# Reading a minibinder's interface with RcdA

The target is the bacterial protein RcdA, regulator of CtrA degradation.

Target sequence: MVEPLIFINRKLKEAHKLLHATHDYIRWQAPLDVKKMDTKQMLKVSCEAMRVTIRMTQIIAWLMLQKAFLMDEISRNDVLSDECRVLRGTHCLASDSEIDEELPPRLRELLKDSRNLYVRTLRLDEISRNQESKNKKNKPGIPISMLDNPKRP

Starting binder sequence: DILKILLDFLEEEQKINDEAEKIYMKAYEDGEVDKELVEEGFDILEAFIEIDILIIEAEDDDGDNGEEILEKIKELLEYVKEQLEKVEKAL

In silico complex, binder last:
């Protein structure tokens, strides 16, 4: 059993490593990859690398919010607020570029790795929010109207 | 403090990405993408990555470097805003 703060710090280290890999790609490998590309292909590389980075920003924002909550710096209501809904979905979930053989292999690997981490983070967020929903639903004494539907998924 | 900076950065990054996506999609469809426009995109991207890295490092930093890291983040944000303006004017 892993304590929640240890788990969050592990994920922050994973995110940090992926950010450095992305930074190294942009600085050292991307110039070599785009050297023989036309400008439209270069733009696609830039846009897909931006997708990786936006995923990572949302991931670390979520992780740092959880860390702040676990350290009693913010409340449960704060971390679940709309202002703290940092995982925005849609564009970060796209997966078609991971298999696009016109894109460099190193970029496709970063796209796959960042999406995998993003999806895992979304699952953790769903679990956290569903657990809070259950707690609020069970929190007050149960009126008679709740007796016919005591369990929800 | 670092959490507030991160949340502000996430919002600014989202705004910049939304605007950039419109600009680049139109340029891509029109065939009007030039090398300078792409280089500005890479410059913006590298700055975003550096900000993310600095934020993580500031969270772990229990020494005297926190204020210096925060100032560097602010400088990078200004740089990104300037680069986006250049991209908008080029189109």
């Amino acid at each position: 059993m892993v304590e929640p703060l240890i788990f969050i710090n592990r994920k922050l280290k994973e995110a940090h490593k992926l950010l450095h890999a992305t930074h190294d790609y942009i600085r050292w490998q991307a110039p070599l990859d785009v050297k023989k590309m036309d400008t439209k292909q270069m733009l696609k590389v830039s846009c897909e690398a931006m997708r990786v980075t936006i995923r990572m920003t949302q991931i670390i924002a979520w992780l740092m919010l959880q860390k702040a909550f676990l350290m009693d710096e913010i409340s449960r209501n704060d971390v679940l607020s709309d202002e703290c809904r940092v995982l925005r979905g849609t564009h970060c979930l796209a997966s078609d570029s991971e298999i696009d053989e016109e894109l460099p292999p190193r970029l496709r690997e970063l796209l796959k790795d960042s999406r995998n981490l993003y999806v895992r983070t979304l699952r953790l967020d769903e679990i956290s929010r569903n657990q809070e929903s259950k707690n609020k639903k069970n929190k007050p004494g149960i009126p008679i109207s709740m007796l016919d539907n005591p369990k929800r998924p | 403090d670092i959490l507030k900076i991160l949340l502000d950065f996430l919002e600014e990054e989202q705004k910049i990405n939304d605007e950039a996506e419109k600009i680049y999609m139109k340029a891509y469809e029109d065939g009007e993408v030039d090398k300078e426009l792409v280089e500005e995109g890479f410059d913006i991207l590298e700055a975003f990555i550096e900000i993310d890295i600095l934020i993580i490092e500031a969270e772990d930093d229990d020494g005297d470097n926190g204020e210096e890291i925060l100032e560097k983040i602010k400088e990078l944000l200004e740089y990104v805003k300037e680069q986006l303006e250049k991209v908008e004017k080029a189109l």

All structures and binding effects described here are inferred by computation, and none has been observed experimentally.

## Polar side chains on both helices

Is the Q14D, E59D variant predicted to bind worse than the starting binder, our initial reference? No, about as well, so the reference stays. On the binder's first helix, Q14 only grazes target Q58 and R88, whereas D14 forms a salt bridge with R88. On the second helix, D59 keeps the glutamate's salt bridge to target K67. The added charge pair brings no evident net benefit.

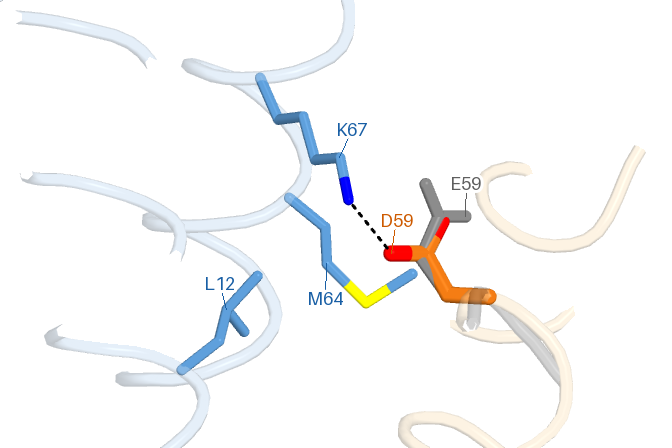
E59D beside target L12, M64 and K67, with the old side chain in gray, the new one in orange and target residues in blue. These views use one predicted model apiece and draw its polar contacts as dashes; some don't hold up in repeat predictions, and the text doesn't count them.

In the model, does E46D tighten or loosen the complex? Neither, and the edit is set aside. The shorter acid on the second helix still hydrogen-bonds to target H23 and pairs with R27, which may offset the loss of binder E50's hydrogen bond to H23.

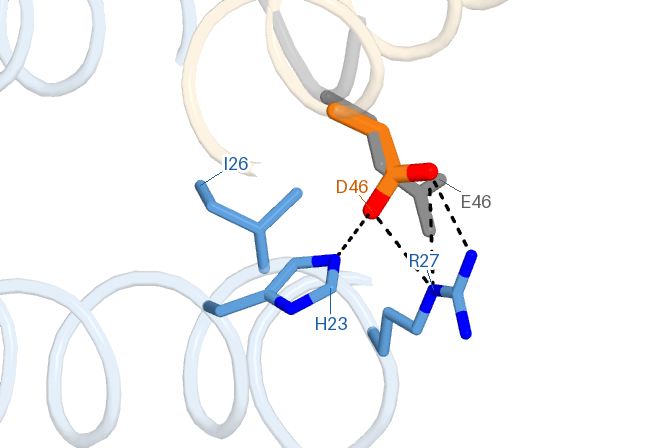
E46D with target H23, I26 and R27.

## Along the second helix

Is the target expected to be bound less tightly after D52L and I53M? No, more tightly, and this variant becomes the reference. Binder D52 lies against target L19, T57 and I60, hydrogen-bonding to T57. Leucine gives up that bond and packs against L19, M56 and T57, while binder M53 keeps isoleucine's contacts with target L19, H20 and H23. Removing a charge from greasy surroundings is a plausible explanation, but neither edit is tested alone.

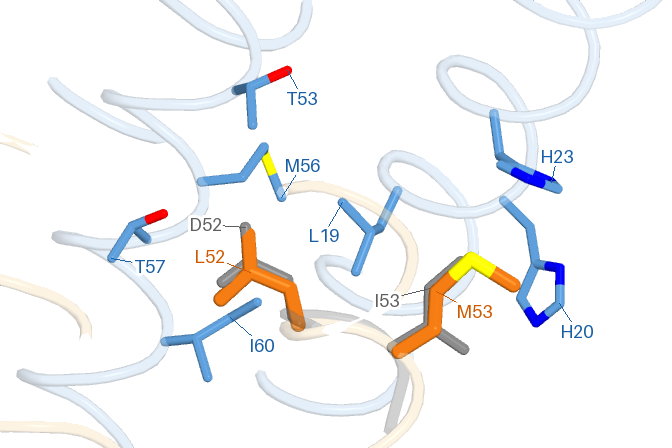
D52L and I53M among target L19, H20, H23, T53, M56, T57 and I60.

Would the I56V variant be a stronger or weaker candidate? Neither, by prediction, so I56 remains. Valine is a carbon smaller but still reaches target H16 and I60, apparently enough despite some lost contacts elsewhere along the helix.

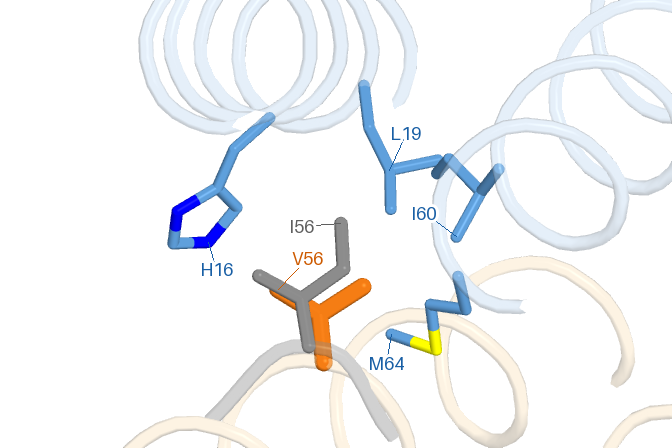
I56V near target H16, L19, I60 and M64.

Is the V38R, I56H variant predicted to bind worse than the reference? Yes, far worse, and it is discarded. Binder V38 rests on target M42 and L43, but arginine retains only M42. At position 56, histidine holds target H16 and loses I60. Both edits put polar groups where hydrocarbon meets hydrocarbon, so either or both could be responsible.

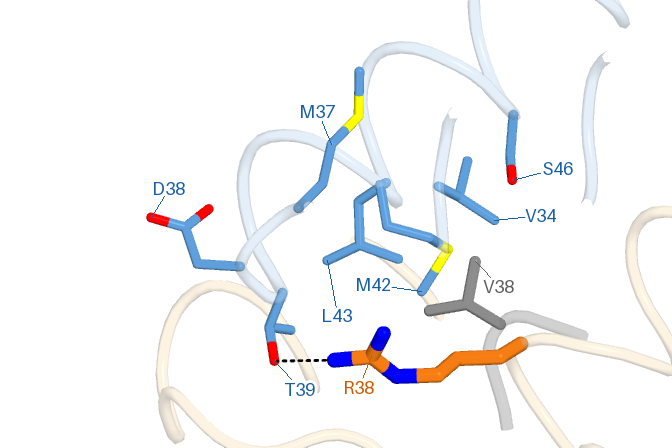
V38R with target V34, M37, D38, T39, M42, L43 and S46.

Do M53N and I55Y tighten or loosen the modelled complex? They loosen it and are dropped. Binder N53 hydrogen-bonds to target H16 but abandons methionine's packing against L19, H20 and H23. Binder I55 sits against target M64, which the bulkier tyrosine hardly reaches. The new bond probably cannot repay the lost packing, though the cost cannot be split between the edits.

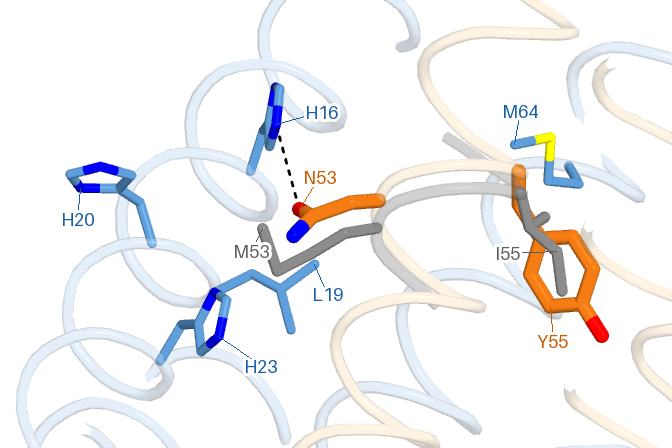
M53N and I55Y beside target H16, L19, H20, H23 and M64.

Should we expect a looser hold on the target after F48L? No, an equally tight one, and F48 stays. Both side chains lean on target M50 from the second helix, suggesting that this spot needs no aromatic ring.

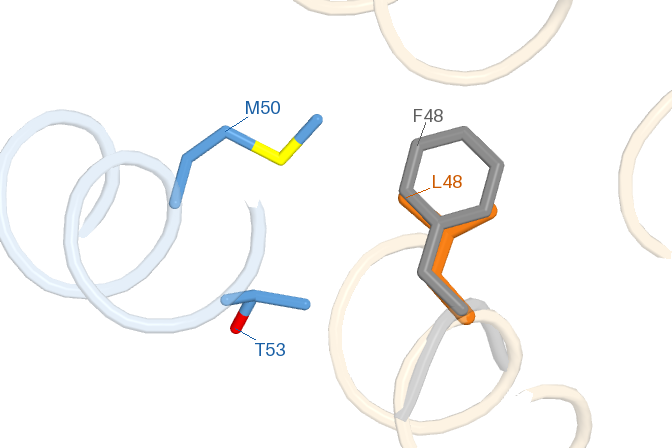
F48L with target M50 and T53.

## The first helix and its neighbors

Would the L3V variant make a stronger or weaker candidate? It comes out equivalent in the model and is not kept. Near the binder's N-terminus, L3 touches target M64 and L65, while the shorter valine touches only L65. This end of the helix seems to tolerate some trimming.

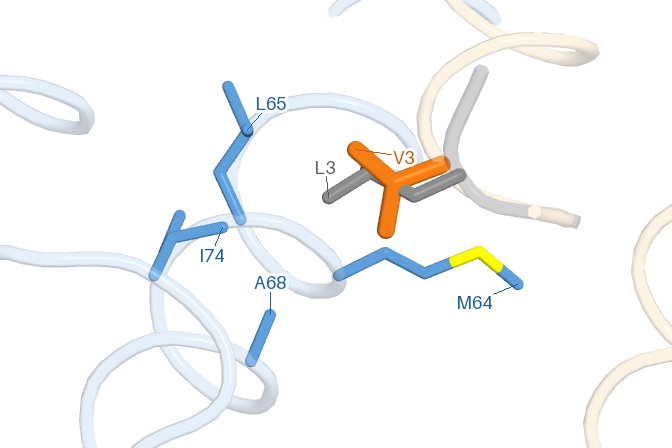
L3V near target M64, L65, A68 and I74.

Is the E13L variant worse in predicted binding than the reference? No, it is better, and it takes over as the reference. On the first helix, E13 packs against target I54 and T57 and hydrogen-bonds to T57. Leucine keeps only the packing on T57. The fit also shifts, with binder L3 moving from target M64 and L65 to K67, A68 and E73.

The contacts alone do not explain the gain. One likely contribution is that burying a carboxylate means stripping away its water, a cost that a hydrogen bond may not repay and that leucine avoids.

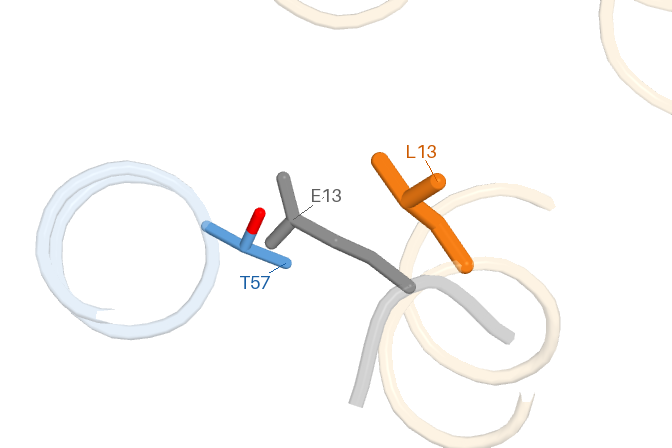
E13L beside target T57, with the earlier binder superimposed on the variant's pose.

In the model, do N17Q and E59D tighten or loosen the complex? Neither, so the reference holds. A turn beyond binder L13, Q17 does what N17 does, packing against target I54 and T57 and hydrogen-bonding to T57. Binder D59 preserves the salt bridge to target K67. Each edit changes length while keeping the chemistry, which seems to matter more here.

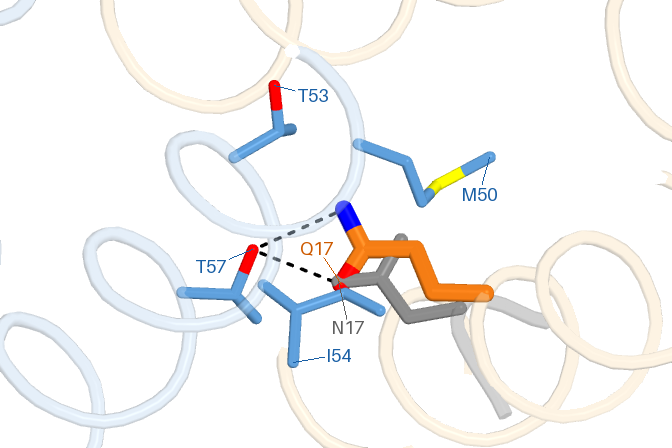
N17Q with target M50, T53, I54 and T57.

Will the target be held less tightly after L7R? No, the prediction is about the same, and L7 is retained. Arginine keeps leucine's contacts with target M64 and L65 and adds A68. Its hydrocarbon stem may stand in for leucine while its charged tip stays in water.

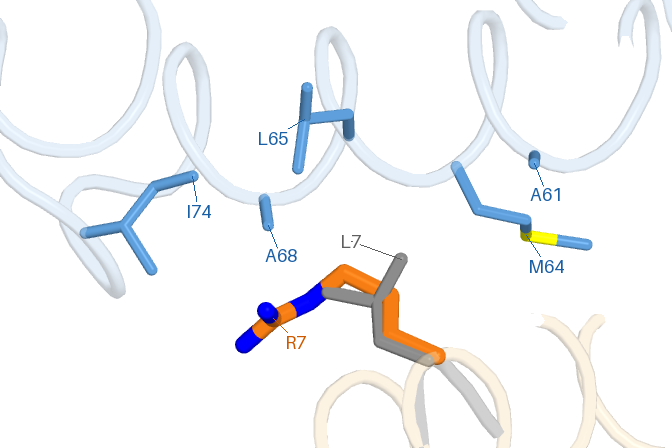
L7R among target A61, M64, L65, A68 and I74.

## Around the rim

Would the D1T, E29Q variant be a stronger or weaker candidate? Neither, computationally, and it is left behind. At the binder's tip, D1 makes a backbone hydrogen bond to target E73; T1 also bonds to E73 and packs against it. Binder position 29, late in the first helix, just brushes target K40 either way. Neither negative charge appears essential.

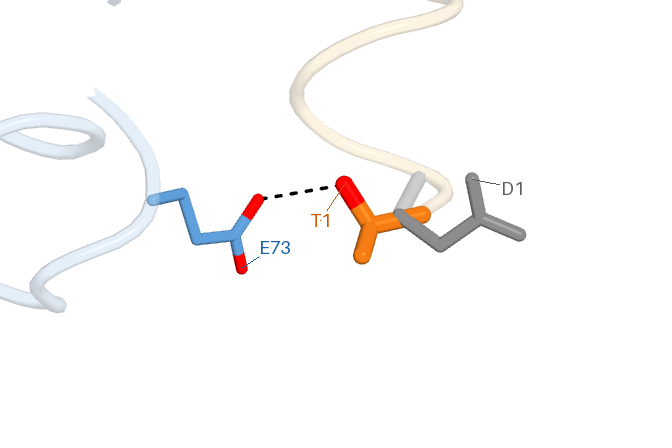
D1T next to target E73.

Is the L3Y, L45V variant predicted to bind worse than the reference? No, it is equivalent, so neither edit is adopted. Binder Y3 adds target M64 and M71 to leucine's contacts with K67, A68 and E73. On the second helix, V45 keeps target A49 and M50 but exchanges S46 for I26. The edits might cancel, or both might be neutral.

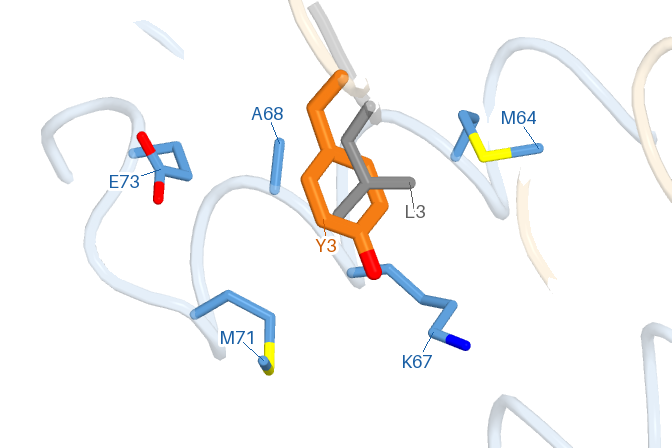
L3Y with target M64, K67, A68, M71 and E73.

Do L7I and E46K tighten or loosen the computed complex? Neither, and the reference is unchanged. Binder I7 covers target M64 and L65 just as leucine does. Binder K46 merely packs against target H23, giving up glutamate's hydrogen bond to it and the salt bridge to R27. That even a charge reversal passes suggests this bridge contributes little.

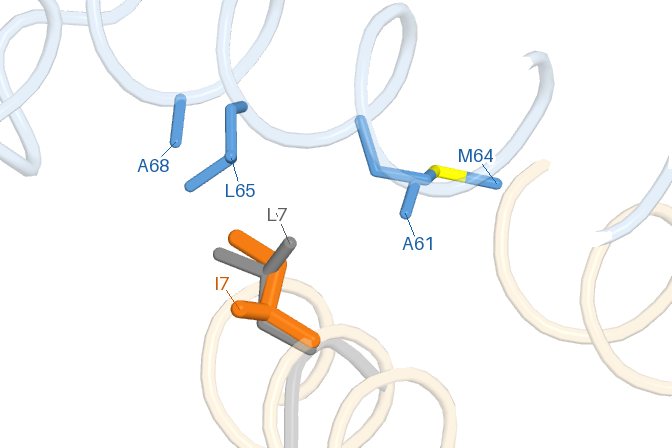
L7I near target A61, M64, L65 and A68.

Is the target expected to be bound less tightly after D1E and E59F? Yes, much less tightly, and both edits are rejected. Binder E1 has no stable contact, losing the backbone bond to target E73. Binder F59 still lies against target M64 and K67 but cannot form a salt bridge. Every variant with an acid at 59 keeps the option of that pairing, making its loss a reasonable suspect, though D1E may share the blame.

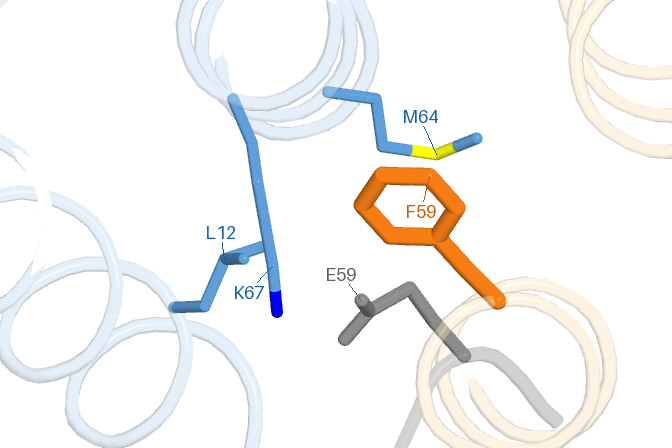
E59F beside target L12, M64 and K67.

Would the A20G, Y28R variant be a stronger or weaker candidate? Weaker, the model suggests, so it goes no further. Binder A20 rests on target M50, which glycine scarcely contacts, and glycine also tends to destabilize helices. Farther along the first helix, Y28 spreads over target K40, L43, K44 and C47, with a backbone hydrogen bond to K40. Arginine keeps only L43 and C47 and brings positive charge close to K44. Either edit could account for the decline.

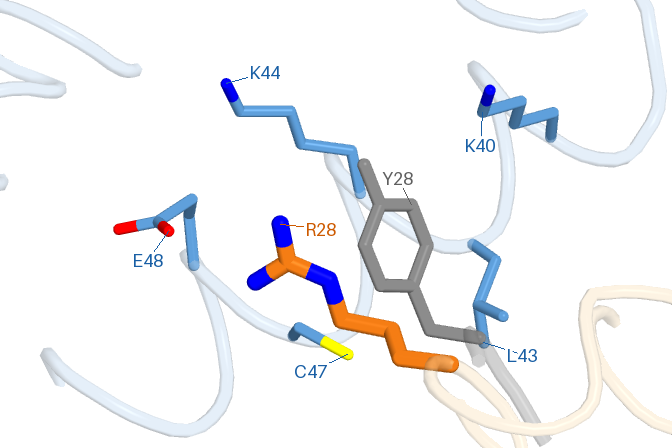
Y28R with target K40, L43, K44, C47 and E48.

Is E59D on its own worse for predicted binding? No, it matches the reference, which keeps E59. Aspartate preserves the packing on target M64 and K67 and the salt bridge to K67, so either length of acid appears to serve.

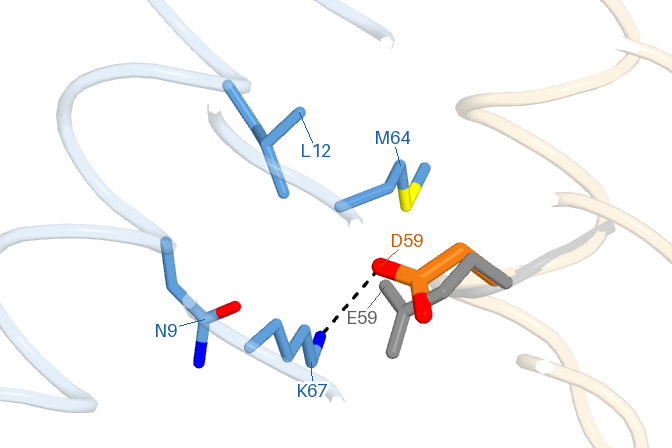
E59D near target N9, L12, M64 and K67.

## What RcdA wants from a binder

The best design carries E13L, D52L and I53M, and is predicted to bind far better than the starting binder.

Its sequence: DILKILLDFLEELQKINDEAEKIYMKAYEDGEVDKELVEEGFDILEAFIEILMLIIEAEDDDGDNGEEILEKIKELLEYVKEQLEKVEKAL

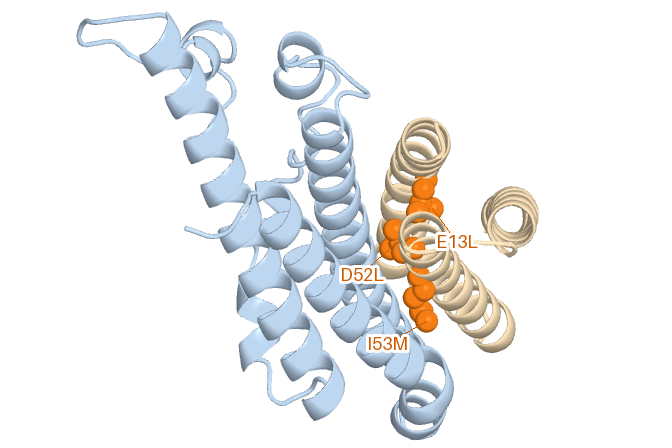
The whole final complex, with the target in pale blue, the binder in pale orange and side chains that differ from the start as orange spheres.

The predictions favor a nonpolar center. Leucine at binder position 13, against target T57, has the clearest support. Leucine at 52 and methionine at 53 are favored as a pair, covering the target from L19 and H23 across to M56 and T57. Both improvements remove an acid beside T57, even at the price of its hydrogen bond.

Around that center, the models favor keeping binder V38 against target M42 and L43, isoleucine or valine at 56 against target I60, and binder A20 and Y28 against target M50 and the stretch from K40 to C47. Binder position 59 appears to suit an acid facing target K67. Binder positions 3, 7, 46 and 48 are more forgiving.

The predictions caution against polar replacements at binder positions 38, 53 and 56, glycine at 20, positive charge near target K44, tyrosine at 55, and phenylalanine at 59 together with glutamate at 1. Each warning comes from paired edits, so the individual culprits remain uncertain.